The target was ThiS from Rhodobacterales, a small sulfur carrier protein involved in making thiamine. The binder was a nanobody, and the structures and binding effects described here were all computed, never measured.

Target sequence: MTIVIELPATLRPYASGESRVALDGQDSFGEALDALVTRHPRLRKRLLTSSGAIYDFVGVFLNDRRLARDDMPDLTLADGDVVSFVPAMAGG

Starting nanobody: QVQLVESGGGLVQAGGSLRLSCAASRRISSLGYMAWFRQAPGKEREFVAKIEFWISTTTYGDSVKGRFTISRDKGKNTVYLQMDSLKPEDTAVYYCAAILPDSDNDDDFALDYWGQGTQVTVSS

Predicted structure:
């Protein structure tokens, strides 16, 4: 199973300049998030609090639909899903 | 405020199994992670296991690795500790604890909320 993480311009420097990160073998949002920050450790402090939660100011989208925060910890992903992270930052 | 209620403690023979539960009064999405600690009389509190809810990782103390499993039910505010291959050394009061998502506390023993504990006794 392959999913894609899309990153806005403001986050790309922390992912070696990549705008899209393909991840294989993850069935859940939480596993995908772990794989993402393992591959690109500099993204962690841009997306997650020290307690491991996604910052309130980071929007998360699945296939262009905004996810509710209550749904994220239990969210399963499907092959071909596209997840986007959109922090509330100027210059996006 | 978050209230944590442990259950499932009891008396079990060495080699046996026991499953602890910790019910939180708020949704998992309003917490950063939950953890189990234990304390035997006259000893220091010891980290047992941690489950992070967002980045979906688990961590275990060295003395329980391979024997204990921390988990949760999808859609519920309850975390479990499955304890297998129990030893008399596992006898302790087991505490559930939780940290808020925006906490900047990195002291393992200063989590934001603590339960009252449940006794586990392993007889030989």
């Amino acid at each position: 199973m392959t999913i894609v993480i899309e990153l806005p311009a403001t986050l790309r420097p922390y992912a070696s300049g990549e705008s899209r990160v393909a991840l294989d073998g993850q069935d859940s949002f939480g596993e995908a998030l772990d794989a993402l920050v393992t591959r690109h450790p500099r993204l962690r402090k841009r997306l997650l609090t020290s307690s491991g939660a996604i910052y309130d100011f980071v929007g998360v989208f699945l296939n262009d639909r905004r996810l509710a925060r209550d749904d994220m910890p239990d969210l399963t992903l499907a092959d071909g899903d596209v997840v986007s992270f959109v922090p509330a930052m100027a210059g996006g | 405020q978050v209230q944590l209620v442990e259950s499932g403690g009891g008396l079990v023979q060495a080699g046996g199994s026991l499953r602890l539960s910790c019910a939180a009064s708020r949704r998992i999405s309003s917490l950063g992670y939950m953890a189990w600690f234990r304390q035997a009389p006259g000893k220091e509190r010891e980290f047992v296991a941690k489950i992070e809810f967002w980045i979906s990782t688990t961590t275990y103390g060295d003395s329980v690795k391979g024997r204990f499993t921390i988990s949760r039910d999808k859609g519920k505010n309850t975390v479990y500790l499955q304890m297998d291959s129990l030893k008399p050394e596992d006898t302790a009061v087991y505490y559930c604890a939780a940290i808020l998502p925006d906490s900047d506390n990195d002291d393992d023993f200063a989590l934001d909320y603590w339960g009252q504990g449940t006794q586990v006794t392993v007889s030989s």

The site on the target included a helical stretch from G30 to V37, a loop from L48 to I54, and a patch from R69 to T76. The nanobody's CDR1 lay near target D70 and S51, its CDR2 reached all three regions, and its CDR3 followed the loop. Numbering is sequential along each chain, with no antibody scheme. Every edit was made in the nanobody, and each design was compared with the parent sequence, the best one up to that point.

## Design 1: S56N+L100Y+S103T

In CDR2, S56 rested on target G30. In CDR3, the backbone of L100 hydrogen-bonded to target S51, and that of S103 to target S50 and S51. Enlarging all three was predicted to be strongly deleterious. No reliable complex emerged, and the blame could not be assigned to one edit.

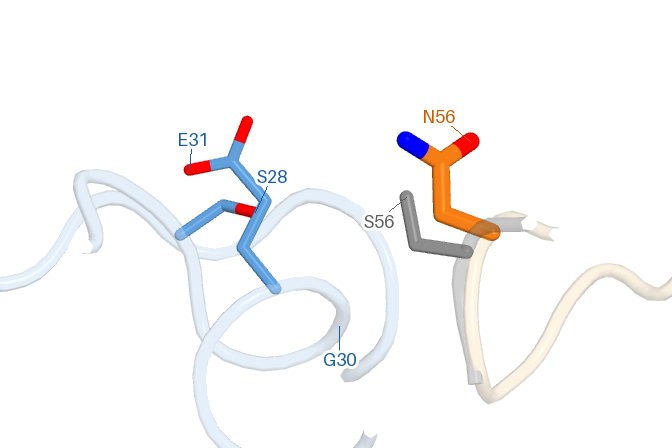
S56N near target S28, G30 and E31, with the old side chain gray, the new one orange and target residues blue. The close-ups each come from a single predicted structure, whose polar contacts are dashed; the discussion ignores those that don't recur across predictions.

## Design 2: S29A+G32N+L100Y

Two CDR1 edits accompanied L100Y. S29 packed against target D70 and hydrogen-bonded to it, while G32 grazed target S51, the partner of L100. The combination was computed to be highly unfavorable, leaving the binding mode uncertain. Alanine lacks serine's hydroxyl, but the two larger residues could also have been responsible.

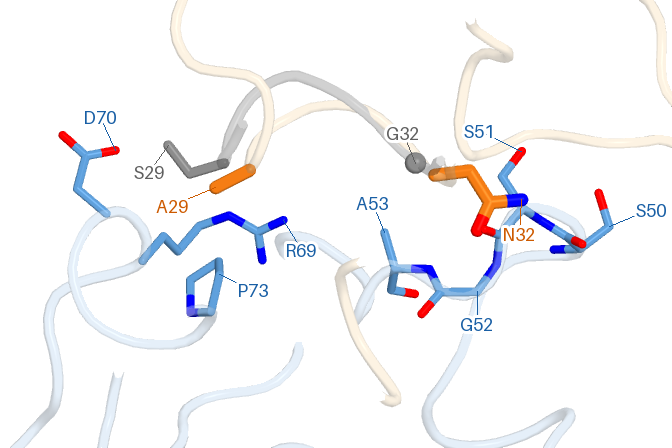
S29A and G32N, laid onto the parent's pose, with target S51, R69 and D70.

## Design 3: S56I

This edit put a branched hydrocarbon in place of the serine that lay against target G30. It was predicted to be severely deleterious, and the nanobody found no convincing placement. A target glycine lets a partner come very close to the backbone, so isoleucine was probably too bulky.

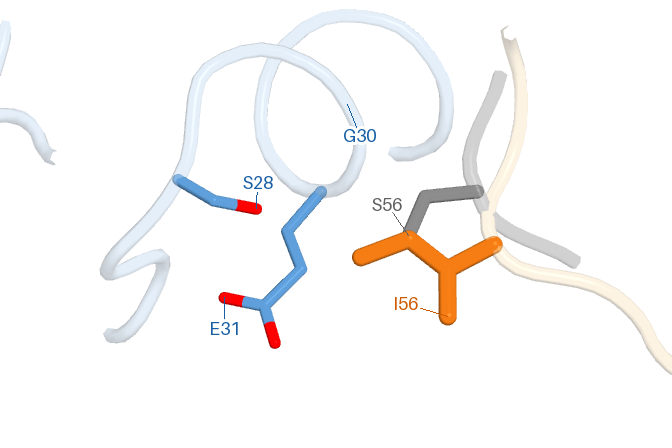
S56I beside target S28, G30 and E31.

## Design 4: G32A

G32, which only brushed target S51, received a methyl group. Even this small addition was computed to be very unfavorable, with no dependable model of the complex. So faint a contact does not explain the result. CDR1 may have needed the tight spacing or unusual backbone angles that glycine allows.

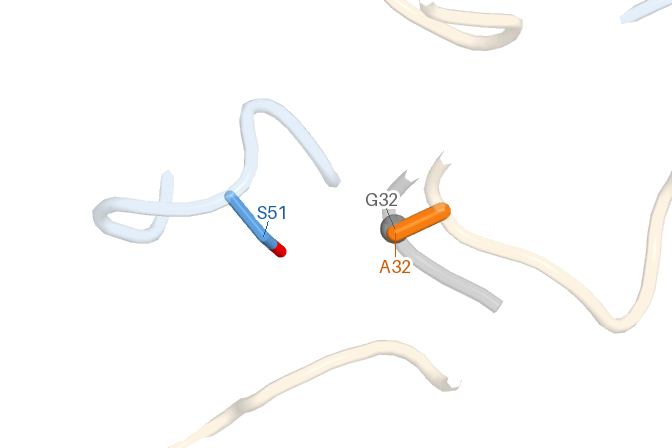
G32A next to target S51.

## Design 5: P101A

P101 in CDR3 made a backbone hydrogen bond to target T49. Alanine here was predicted to be beneficial. A101 kept that bond and added one to target S51, although framework R72 stopped packing on target P73. Alanine frees a backbone NH and relaxes proline's constraint, which may have helped CDR3 fit the target loop. P101A was carried forward.

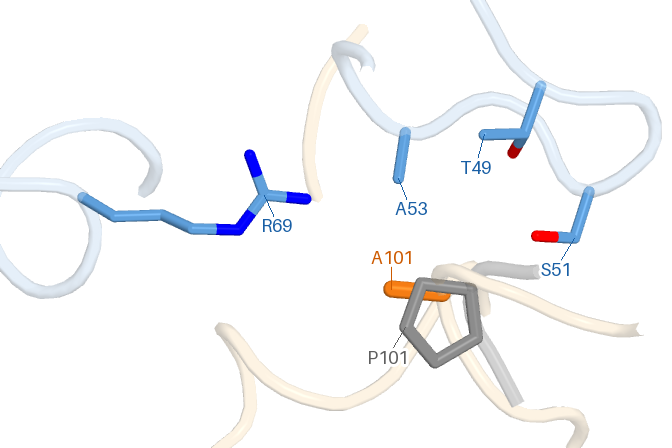
P101A with target T49, S51, A53 and R69.

## Design 6: S29K+I55V+D108F

S29 hydrogen-bonded to target D70, I55 in CDR2 packed against target L33, D34 and L48, and D108 in CDR3 had no lasting contact. Together the edits were computed to be strongly unfavorable. Without a trustworthy pose, there was no telling whether lysine could pair with target D70, or which edit did the harm.

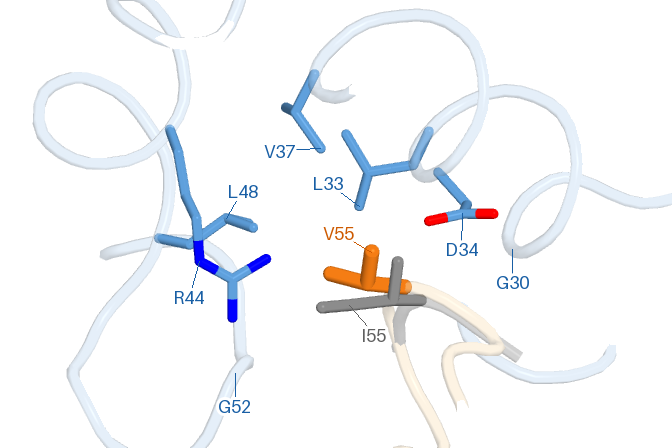
I55V among target L33, D34, V37 and L48.

## Design 7: I55T+S56N+I99L

These edits replaced I55, on target L33, D34 and L48; S56, on target G30; and I99 in CDR3, on target S51. The set was predicted to be highly deleterious and gave no well-defined complex. Threonine would bring a hydroxyl to a largely nonpolar contact and asparagine might crowd the helix, though neither edit was isolated.

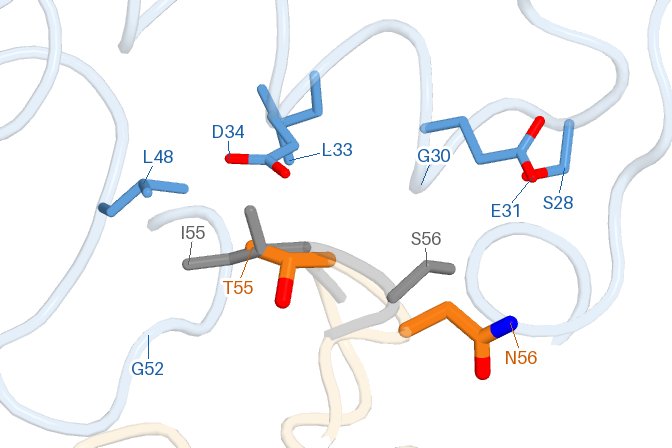
I55T and S56N, laid onto the parent's pose, near target G30, L33, D34 and L48.

## Design 8: Y33F+I55M+S56T

Y33 in CDR1 lightly touched target S51, while I55 and S56 sat against the target helix, with I55 also reaching target L48. This design was computed to be unfavorable. F33 packed on target S51 and M55 kept isoleucine's partners, but T56 only skimmed target G30, E31 and P73. Nanobody S29 gained packing on target R69, and R72 lost its hydrogen bond to the backbone of target P73. A looser fit at position 56 was one possible cause.

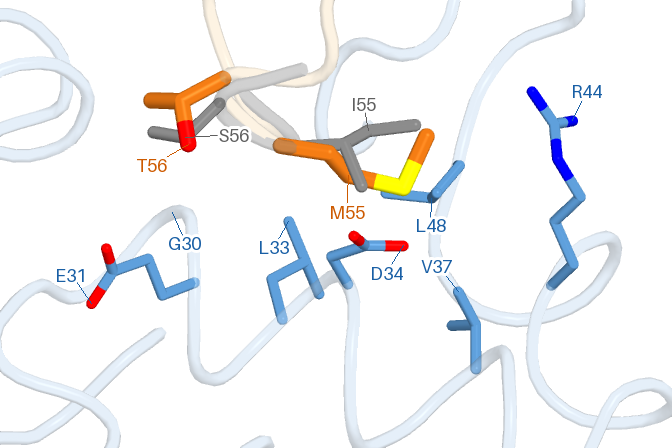
I55M and S56T with target G30, E31, L33, D34 and L48.

## Design 9: W54H

W54 in CDR2 spread across target G52, A53, I54, R69, M72 and P73. The switch to histidine was predicted to be severely deleterious, and no credible pose remained. A smaller, more polar ring probably could not cover the surface that tryptophan spanned between the two target segments.

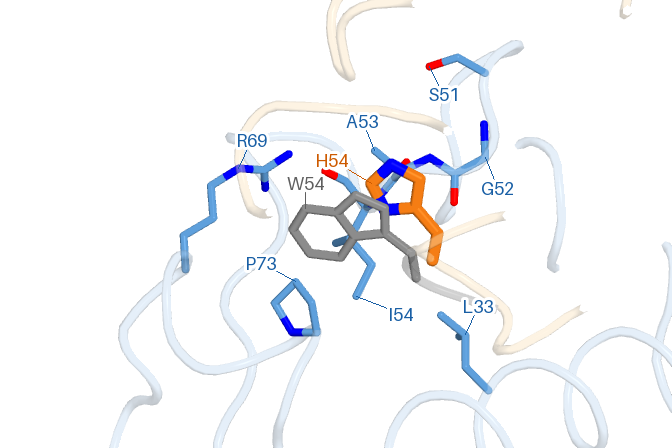
W54H, laid onto the parent's pose, facing target G52, A53, I54, R69 and P73.

## Design 10: G32H+W54L+L100Y

G32 and L100 both met target S51, and W54 bridged the target loop and the patch around target M72. Changing them together was computed to be very unfavorable, with the complex poorly determined. Leucine is hydrophobic but lacks tryptophan's broad face, and histidine displaced a glycine that had already proved sensitive. Either might have been enough.

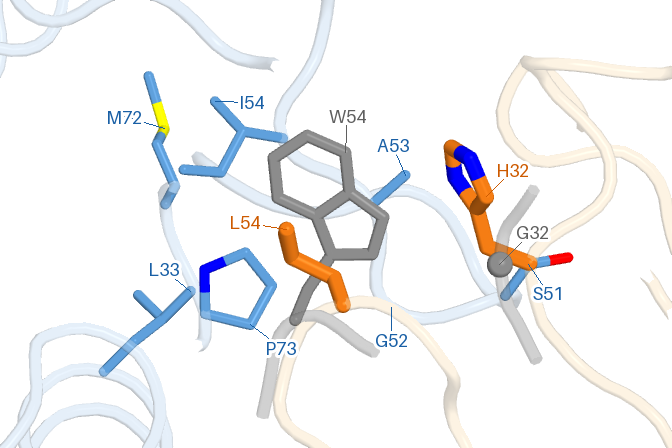
W54L and G32H near target S51, G52, A53, I54 and M72.

## Design 11: S56P

Proline replaced the serine resting on target G30. The effect was predicted to be beneficial. P56 kept that contact, and nanobody S29 gained packing and a backbone hydrogen bond with target R69, while R72 gave up its bond to the backbone of target P73. The compact ring may have steadied the CDR2 turn without crowding the helix. S56P joined P101A in the parent sequence.

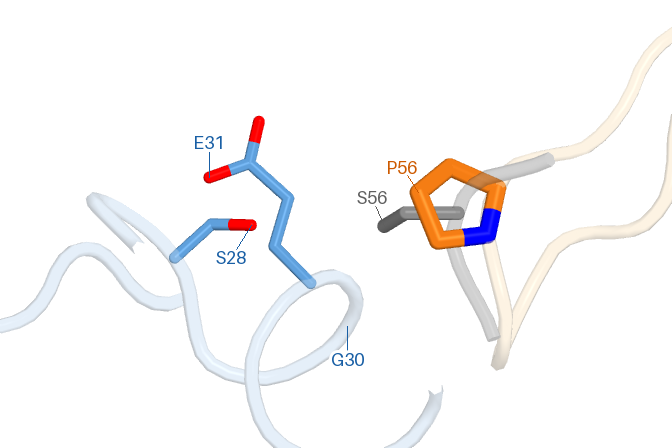
S56P beside target S28, G30 and E31.

## Design 12: W54D+I55F+D106E

W54 and I55 supplied much of CDR2's packing, from target L33 through to target P73, whereas D106 in CDR3 had no stable partner. The three edits were computed to be highly unfavorable, and the nanobody could not be placed with confidence. Putting a small charged group on tryptophan's mostly nonpolar footprint was a likely contributor.

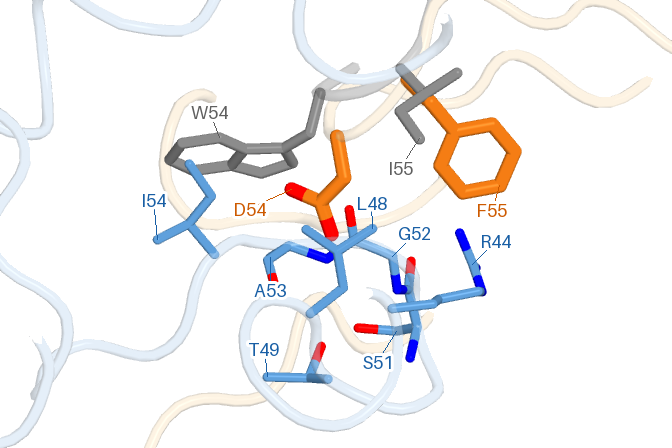
W54D and I55F, laid onto the parent's pose, with target L48, G52, A53 and I54.

## Design 13: D106N

This edit removed the charge from D106, which made no persistent contact with the target. It was predicted to be neutral. N106 just reached target S50, apparently too lightly to matter, and the parent sequence kept its aspartate.

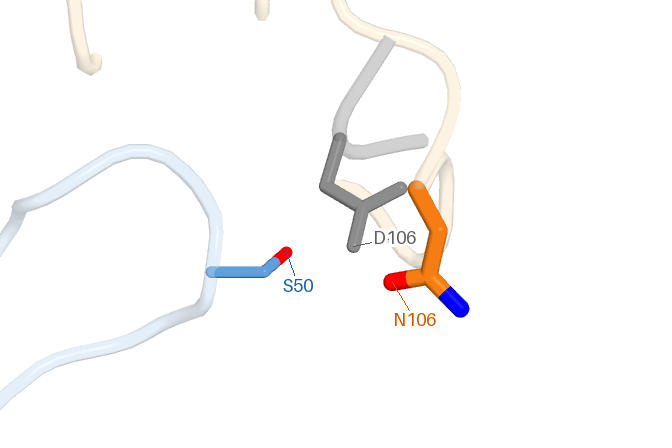
D106N near target S50.

## Design 14: G32N

G32, now grazing target S51 and A53, became asparagine with no accompanying edit. The change was computed to be strongly unfavorable, and no reliable pose was found. Asparagine can often adopt glycine-like backbone angles, so this result, taken with G32A, hinted that lack of room was part of the problem.

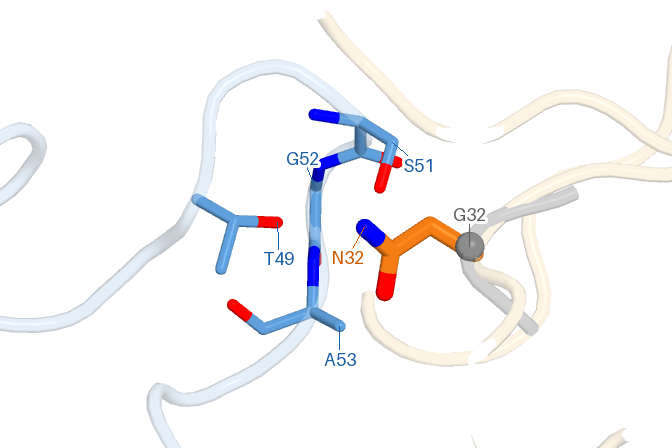
G32N, laid onto the parent's pose, by target T49, S51, G52 and A53.

## Design 15: P56A

Alanine took the place of the proline packed on target G30. This was predicted to be deleterious. A56 still touched target G30, but nanobody S29 lost its packing and backbone bond with target R69, and R72 regained its bond to target P73. That reversed the changes seen with S56P, suggesting that proline's rigidity mattered along with its compactness.

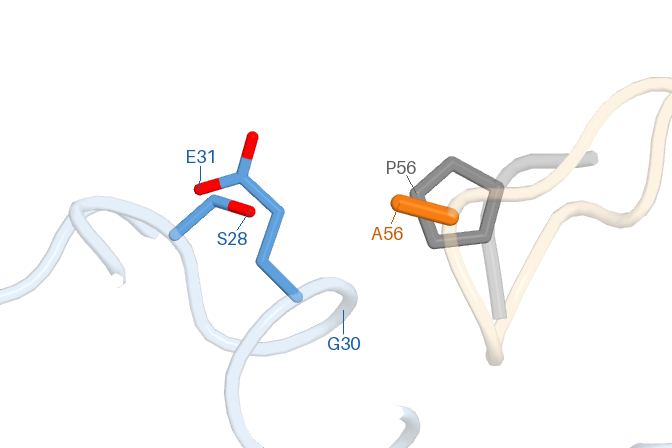
P56A beside target S28, G30 and E31.

## Design 16: I55Y

I55, nestled against target L33, D34 and L48, was exchanged for a large aromatic residue. The edit was computed to be very unfavorable. The pose shifted, and Y55 lay on target G30, E31 and D34. Nanobody P56 came off target G30, I99 came off target S51, and S29 lost its backbone bond to target R69. Tyrosine seemed too large for isoleucine's niche.

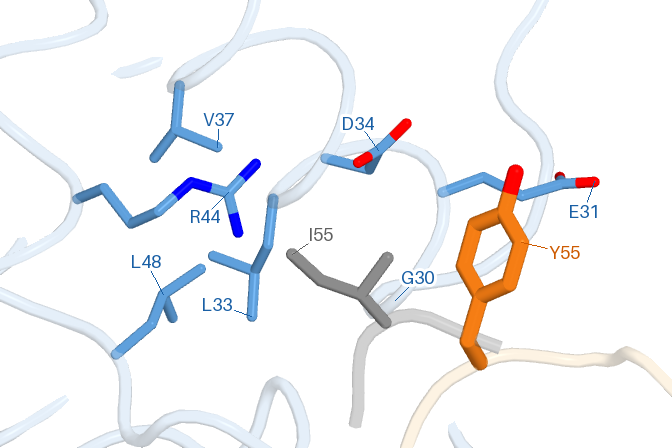
I55Y with target G30, E31, L33, D34 and L48.

## Design 17: I99A+L100S+L111M

All three edits fell in CDR3. I99 packed on target S51, L100 bonded to it through the backbone, and L111 had no steady contact. The trio was predicted to be beneficial. A99 only grazed target S51, S100 preserved the backbone bond, and M111 still had no regular partner. Nearby, S103 gained a backbone-to-backbone hydrogen bond with target S50, and the backbone of D104 bonded to the same residue. Smaller side chains may have let CDR3 settle against the loop, though no single edit could be credited. All three were kept.

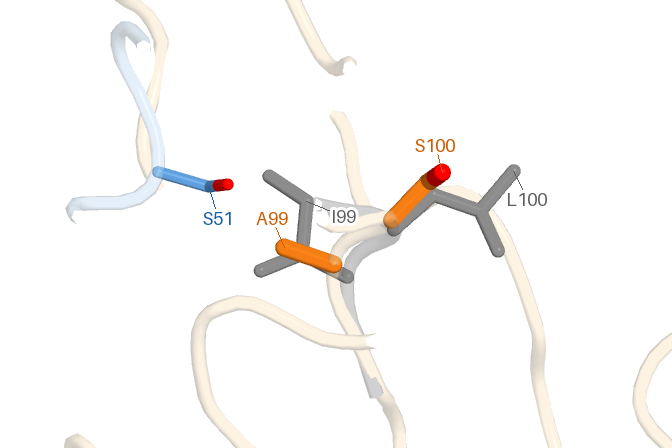
L100S and I99A around target S51.

## Design 18: A101P

This edit restored the original proline where A101 made backbone hydrogen bonds to target T49 and S51. It was computed to be unfavorable. P101 retained bonds to both, so those contacts alone could not account for alanine's advantage. Further along CDR3, S103 lost its backbone-to-backbone bond with target S50, and N105 lost its bond to that serine too. Proline probably constrained the path of the whole loop, and alanine stayed.

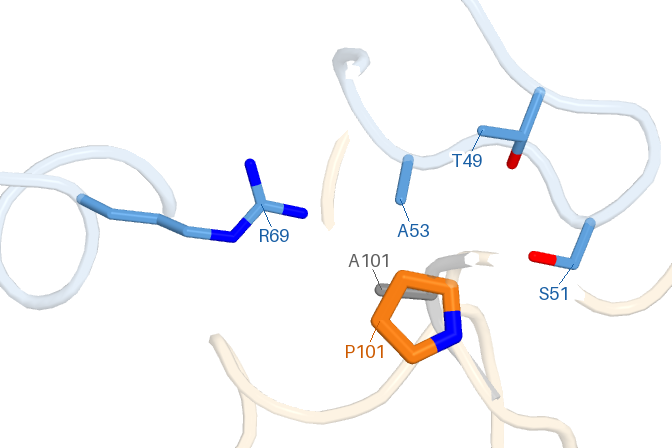
A101P with target T49, S51, A53 and R69.

## What this target wants from a binder

The best design overall was design 17, carrying S56P+I99A+L100S+P101A+L111M. It was predicted to bind far better than the starting nanobody, with a confidently modelled interface.

Final nanobody: QVQLVESGGGLVQAGGSLRLSCAASRRISSLGYMAWFRQAPGKEREFVAKIEFWIPTTTYGDSVKGRFTISRDKGKNTVYLQMDSLKPEDTAVYYCAAASADSDNDDDFAMDYWGQGTQVTVSS

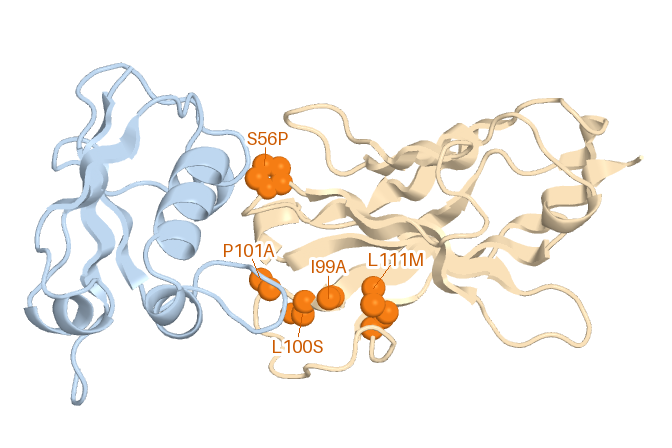
The final complex, with the target pale blue, the nanobody pale orange and the side chains that differ from the start as orange spheres.

The predictions favored a closely fitted CDR2. That meant the broad ring of W54 across target G52 to I54, R69, M72 and P73, a medium-sized aliphatic I55 on target L33 and D34, and a compact, rigid P56 on target G30.

Along target T49 to S51, they favored a CDR3 that made hydrogen bonds through its backbone, from S100, A101, S103, D104 and N105. Alanine was preferred at nanobody position 101, and small residues at 99 and 100 helped as part of a set. Polar contacts completed the modelled interface: nanobody S29 with target R69 and D70, and framework R72 and G75 with target D74. Their individual importance was not tested.

The changes to avoid in the nanobody, by these predictions, were adding a side chain at G32, shrinking W54, placing a large aromatic at 55 or a bulky branched residue at 56, and putting proline at 101.